# Mutations in a minibinder against a Microbacterium dextranolyticum EVE domain protein

The target is an EVE domain-containing protein from Microbacterium dextranolyticum.

Target sequence: MRRTICQVTHPTSSTEWSVHSNAKTYDSESAFRDHDDILWTETHVKIRLGDTVYLYGAAPRSAITHECVVLERGLPFERAAEYRRYWRGEDPVTERRGRTWMRFSLVHTFTPGERARLSIAHLKVAGLKAAPQGRIHLPPGVAALVRDVRGE

Starting binder sequence: SFLLRLMRFRRRLERIIERAEEVMENNPGSEREREAYESVFERLYRRLTIVTPRLKKAERLRRRHP

Here is the predicted structure of the unmutated complex.
């Protein structure tokens, strides 16, 4: 039953993503002030447990705002009620009935100074072709920029 | 303040690790899922190693210059 211990080669075996967050539909800033995580619908099957997710805040923020890790997937719908007050306009309980959810656990909230270095202009210089409009793989140049901004 | 931000960051990393351990204990999933959590633990512990000396330095400075 016990499998051979695999040599852990590198934490980078996980994938890094950018995920679009529009303040007009979801108040991620307040949600992450009040909670250590948020729920996000599973609309793309490629994001996996343990992956890193960077929230990209749409205009007027126009920058990477939060770093998260995916700690749970396939979560049932009923937990979305805990976060309902952060949704603006659309009610996820009624609009997304039947969907499963991912838990994005907050690793880091980027400070205003860090966000100035992670603005869309800087992201484009680092290799991003356009503002993220959904869920995209983070280009290697952008990943390197984020690590530099964190001081890691 | 800088010290308070570092303390909050360390605590957040610790809570993520505890949450991941709890999920793994309650749902012993596939080998791939366990490897994903082990990767998360390794990445987060590495960041804790960076933060801990900074916290000790900040605490020393606070005591010397209240």

All structures and binding effects described here come from computation, not from measurement.

## E35Q + R43W + R46H

All three mutations lie in the binder's second helix. R43 rests against target P11 and hydrogen bonds to target S14 and the backbone of G50. Binder R46 only grazes P11, and E35 has no stable contact with the target.

Predicted binding is weaker, and the starting design remains the running best. The mutant cannot be placed on the target with confidence, so its contacts are unknown. R43W is the natural suspect, since a rigid indole is unlikely to reproduce the hydrogen bonds of a long, flexible arginine, but its effect cannot be separated from the other two.

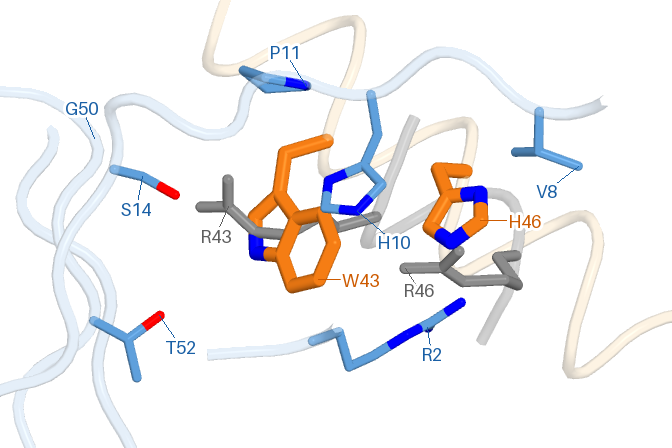
R43W and R46H near target P11, S14 and G50, with old side chains in gray, new ones in orange and target residues in blue. Only one of the repeated predictions is pictured each time, with dashes for its possible hydrogen bonds; some don't hold up in repeat predictions, and the text doesn't count them.

## F9H

F9, in the binder's first helix, makes only glancing contact with target V107 and H108.

Predicted affinity increases sharply, and F9H becomes the running best. The new histidine hydrogen bonds to E152, the last residue of the target chain, and binder I16 gains contact with target V69. Histidine keeps a flat ring at this position while adding nitrogens that can pair with a carboxylate. The gain probably comes from replacing a poorly used hydrophobic group with one that has a specific polar partner.

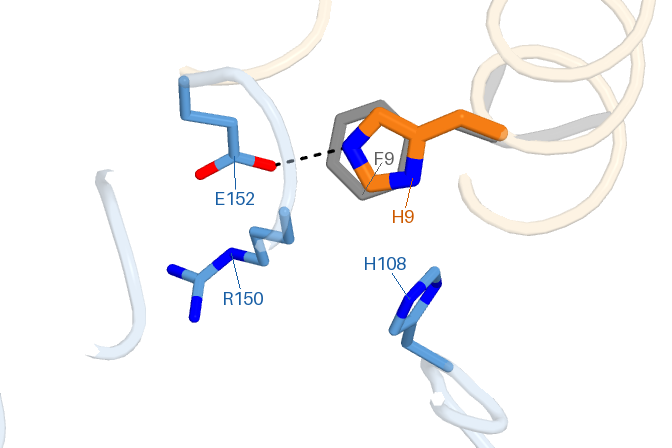
F9H near target H108, R150 and E152, with the old binder overlaid on the new pose.

## H9R + E33W + R47M

Binder H9 holds the hydrogen bond to target E152. In the second helix, E33 lies against target L49, while R47 forms salt bridges with target E67 and E152 and lies along E152 and the like-charged R150.

The combination is expected to hurt and is not kept. The binder shifts on the target. R9 takes over the salt bridges to E67 and E152, touching V107 and R150, and M47 settles against target V69 and V107. W33 finds no lasting partner. Pairing with the same acids from the other helix may be a poor substitute for the original arrangement, although any of the three mutations could be responsible.

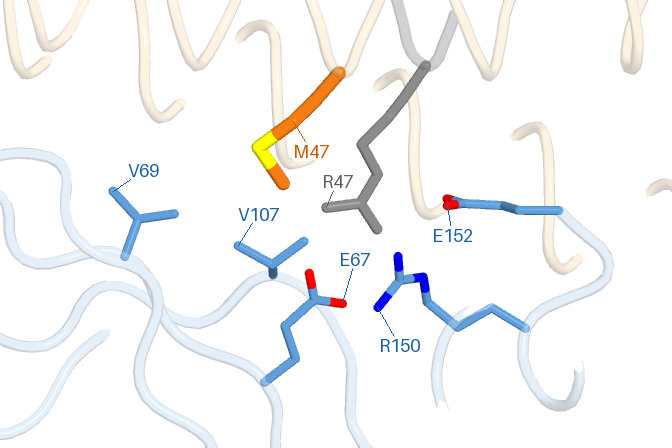
R47M among target E67, V69, V107, R150 and E152.

## L44H

L44 sits in the binder's second helix and has no consistent contact with the target in the running best.

This mutation is predicted to strengthen binding and is carried forward alongside F9H. H44 lies against target V69 and V107. The first helix adjusts as well: binder H9 now touches V107 and hydrogen bonds to its backbone, and R5 reaches target T111, while R12 loses contact with V107. The flat imidazole seems to cover the valines better than the branched leucine does. Its own contacts are packing contacts, so shape may matter more here than polarity.

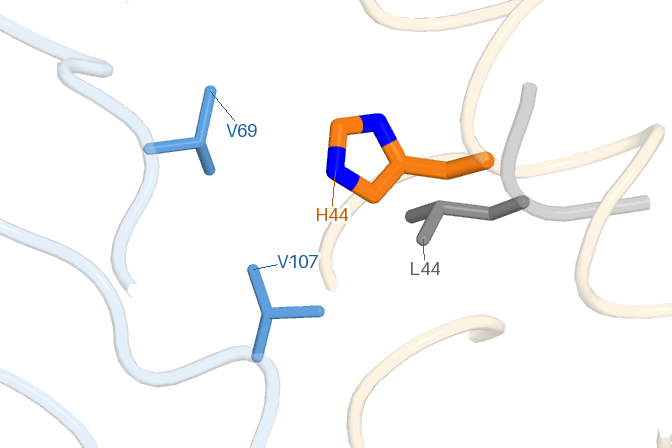
L44H beside target V69 and V107.

## K57T

K57 lies late in the binder's second helix and does not engage the target.

Predicted affinity is essentially unchanged, so the running best stays as it is. T57 makes no contact either, and binder R5 slips off target T111 at no evident cost. The position appears too far from the target for its charge or length to matter much.

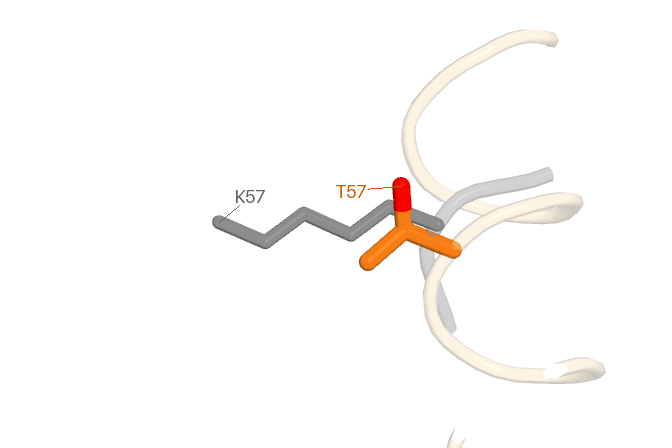
K57T, with no target residue close enough to be drawn.

## M7R

M7 is a first-helix residue of the binder with no regular partner on the target.

The mutation is expected neither to help nor to hurt, and it is not adopted. R7 also stays clear of the target, and the only contact lost is between binder I16 and target L71. The target does offer acidic residues, but an added positive charge presumably needs to sit within reach of one to be useful.

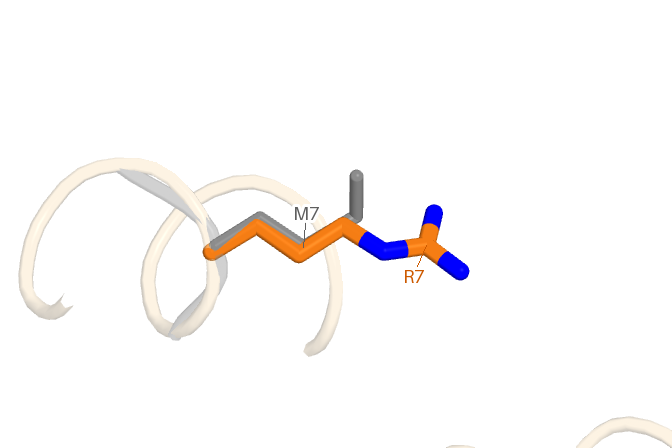
M7R, which has no target residue near enough to show.

## R54Y

R54, in the binder's second helix, hydrogen bonds to the backbone of target G151, near the end of the target chain.

Predicted affinity decreases, and R54 is retained. Y54 makes no stable contact, binder I50 loses its packing against target E152, and R5 leaves target T111. The hydrogen bond is gone too, though that alone need not explain the result. A bulky, rigid ring may fit poorly beside the target's tail and disturb the neighboring packing.

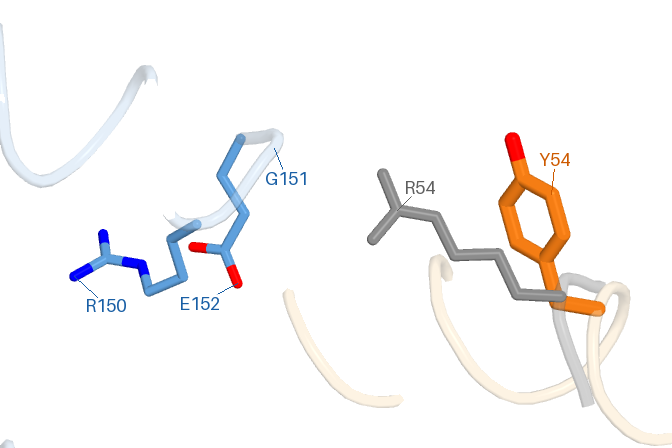
R54Y next to target R150, G151 and E152.

## R12I

In the running best, R12 of the binder's first helix leans against target L106.

Predicted binding stays about level, and the mutant is set aside. I12 touches target V107 instead, while binder H9 loses its packing and backbone hydrogen bond there and I16 loses target L71. A hydrophobic side chain suits the neighboring valine, but its contact may simply offset those given up. Arginine is evidently not required at this position.

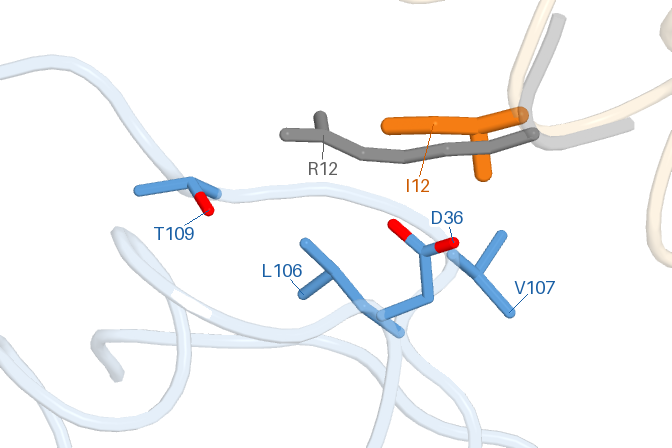
R12I near target D36, L106, V107 and T109.

## R11Q + E42D + R47W

Binder R11, in the first helix, has no settled contact, and E42, in the second, just brushes target P11. Binder R47 forms salt bridges with target E67 and E152 and lies against R150.

Predicted binding is much weaker, and none of these mutations is kept. No reliable pose emerges for the mutant. R47W is the likeliest cause, because it removes the charge that pairs with the target's acids and puts a large ring in its place. Both mutants that replace R47 fare worse, which supports this reading, but each carries other mutations.

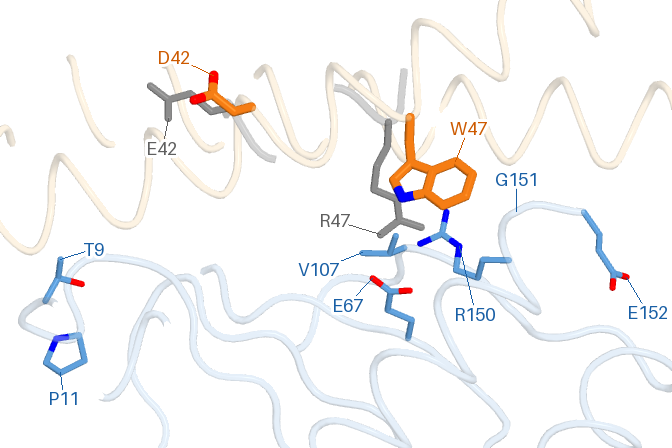
R47W and E42D with target P11, E67, R150 and E152 among the surrounding residues.

## R54Q

This mutation returns to binder R54 and its hydrogen bond to the backbone of target G151.

There is no appreciable change in predicted affinity, and the running best keeps its arginine. Q54 only skims G151, so the hydrogen bond appears dispensable. This also sharpens the reading of R54Y: a slim, flexible polar side chain is tolerated, which points to the size or shape of tyrosine as the problem more than to the loss of charge.

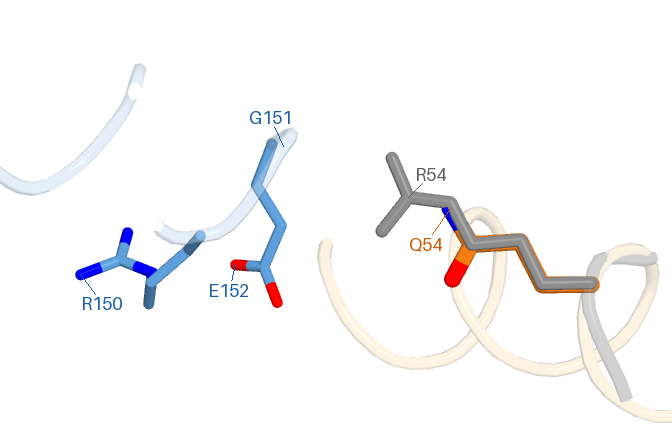
R54Q alongside target R150, G151 and E152.

## E21K

E21, in the binder's first helix, has no persistent contact with the target.

The charge reversal leaves predicted binding about where it was and is not carried forward. K21 finds no partner, and binder I16 again loses target L71. That contact has now disappeared in several neutral mutants, so it probably contributes little.

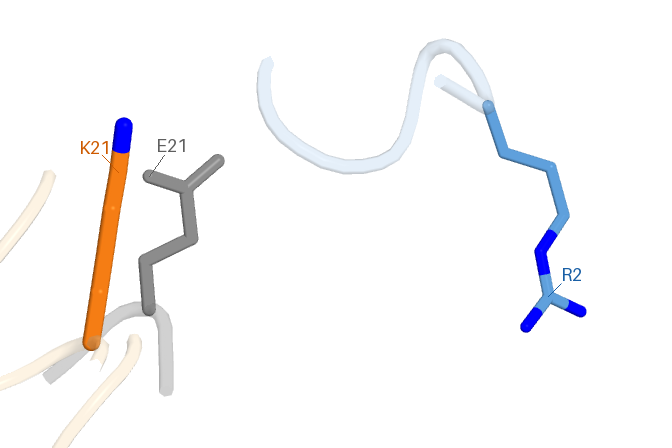
E21K with target R2 nearby.

## Y37H

Y37, in the binder's second helix, rests on target L49 and hydrogen bonds to the backbone of target L71.

This mutation is predicted to weaken binding greatly, and Y37 stays. H37 nevertheless keeps both interactions. Along the first helix, binder R5 gains a salt bridge with target E114, R12 touches V107 and I16 touches S105, while H9 loses its hold on V107 and I16 leaves L71.

These contacts do not explain so large a drop, since the same losses accompany the neutral R12I. One possibility is that the shorter histidine can reach the L71 backbone only by drawing the binder into a less favorable position.

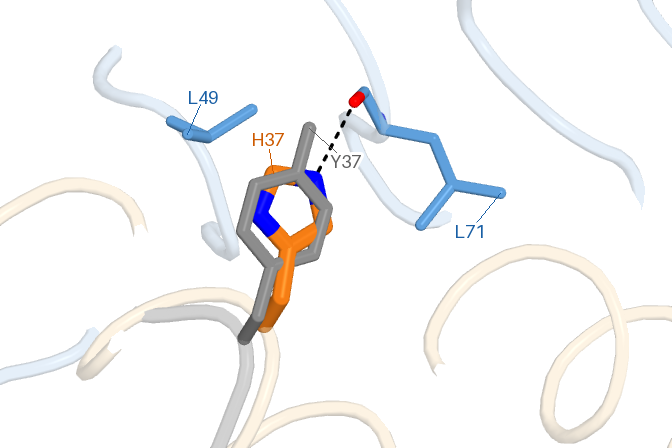
Y37H with target L49 and L71.

## Y45F

Y45 of the binder's second helix lightly touches M1 and R2 at the start of the target chain.

Removing the hydroxyl is expected to make little difference, and the running best is unchanged. F45 has no stable contact with the target. Unlike the tyrosine at binder position 37, this one appears to be peripheral.

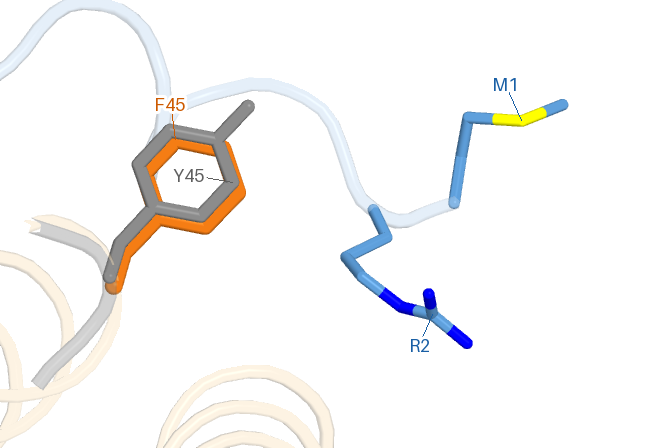
Y45F near target M1 and R2.

## R12S + R19E + A36T

In the binder's first helix, R12 touches target L106, while R19 lies on target L71 and forms a salt bridge with E72. Binder A36, in the second helix, sits against target L49.

Predicted affinity decreases steeply, and the mutant is dropped. Its position on the target is too uncertain for contacts to be assigned. In this background, R19E replaces the partner of target E72 with a like charge and supplies no other positive residue to compensate. That is a plausible cause, but it reflects on this combination and does not rule out any one mutation.

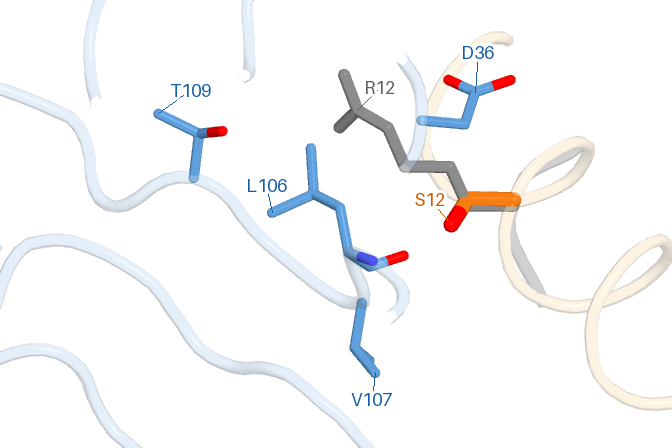
R12S near target D36, L106, V107 and T109, with the mutant overlaid on the earlier design's pose.

## R12S + E22R + V23R

R12S appears again, at the binder position that touches target L106. Further along the first helix, neither E22 nor V23 has a stable contact in the running best.

This set is expected to help, and all three mutations join the running best. R23 lies against target E72 and forms a salt bridge with it, despite the nearby target R103. Binder R19 gives up E72 and pairs with target D36 and D37. S12 touches target V107, binder R15 gains a hydrogen bond to the backbone of L106, and R22 makes no contact.

The gain may come from spreading the arginines over more of the target's acids, with the small serine leaving room for R15. No mutant isolates these contributions.

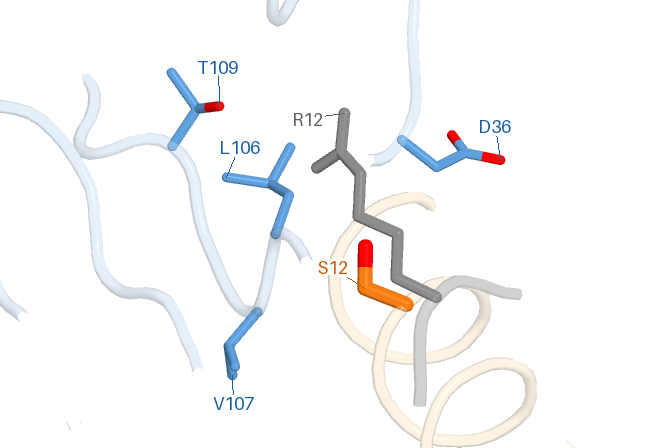
R12S shown with target D36, L106, V107 and T109.

## R19E + A36T + L55V

Binder R19 now forms salt bridges with target D36 and D37 and still lies on L71. In the binder's second helix, A36 touches target L49, and L55 has no regular contact.

Predicted binding is stronger, and this mutant becomes the running best. E19 stays on L71 and forms a salt bridge with target R103, although it sits close to E72. Binder R8 picks up target D36 and hydrogen bonds to the backbones of F32 and H35. T36 keeps the L49 contact, V55 makes none, and binder V40 loses target G50 and V69.

R12S, R19E and A36T are all present here, as in the mutant that fared so badly. The difference is E22R, V23R and L55V. Most plausibly, R23 now satisfies target E72, which frees binder position 19 to complement R103.

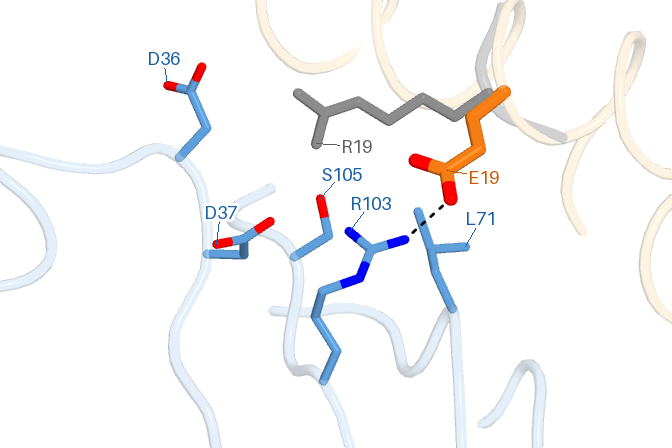
R19E among target D36, D37, L71, R103 and S105.

## The resulting design

The best design overall carries F9H + R12S + R19E + E22R + V23R + A36T + L44H + L55V. Its predicted binding is far stronger than that of the starting design, and its interface is modelled with confidence.

Final binder sequence: SFLLRLMRHRRSLERIIEEAERRMENNPGSERERETYESVFERHYRRLTIVTPRVKKAERLRRRHP

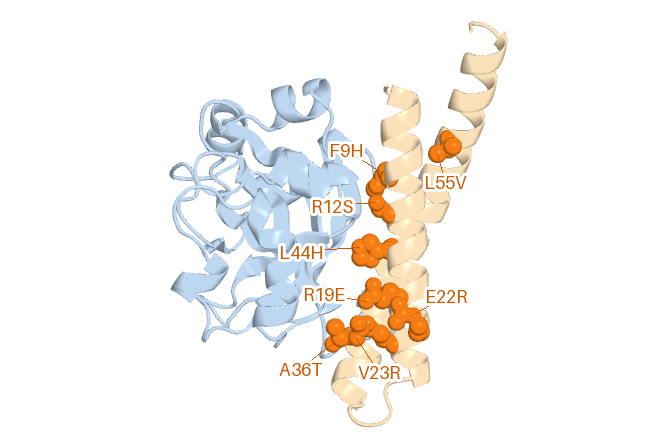
The final complex, with the target in pale blue, the binder in pale orange and the side chains that differ from the start as orange spheres.

## What the predictions favor for this target

The predictions favor two helices that cover target L49, V69, L71 and V107 and make polar contacts around them. The clearest evidence comes from single mutations. Binder position 9 favors histidine, which reaches target E152 and the V107 backbone. Position 44 favors histidine over leucine against V69 and V107, beside binder I16. Position 37 strongly favors tyrosine over histidine for contacting L49 and the L71 backbone.

Evidence for the charged positions comes from combined mutations and is less certain. It favors keeping binder R43 for target S14 and G50, and R47 for E67 and E152. Binder E19 and R23 are best treated as a pair matching target R103 and E72, while R8 and R15 serve target D36. Position 12 accepts arginine, isoleucine or serine, and the substitutions tried at 7, 21, 45 and 57 have little predicted effect.

The predictions argue against tyrosine at binder position 54, and more tentatively against tryptophan at 43 or 47. They also disfavor an acid at 19 unless another binder residue takes over the pairing with target E72.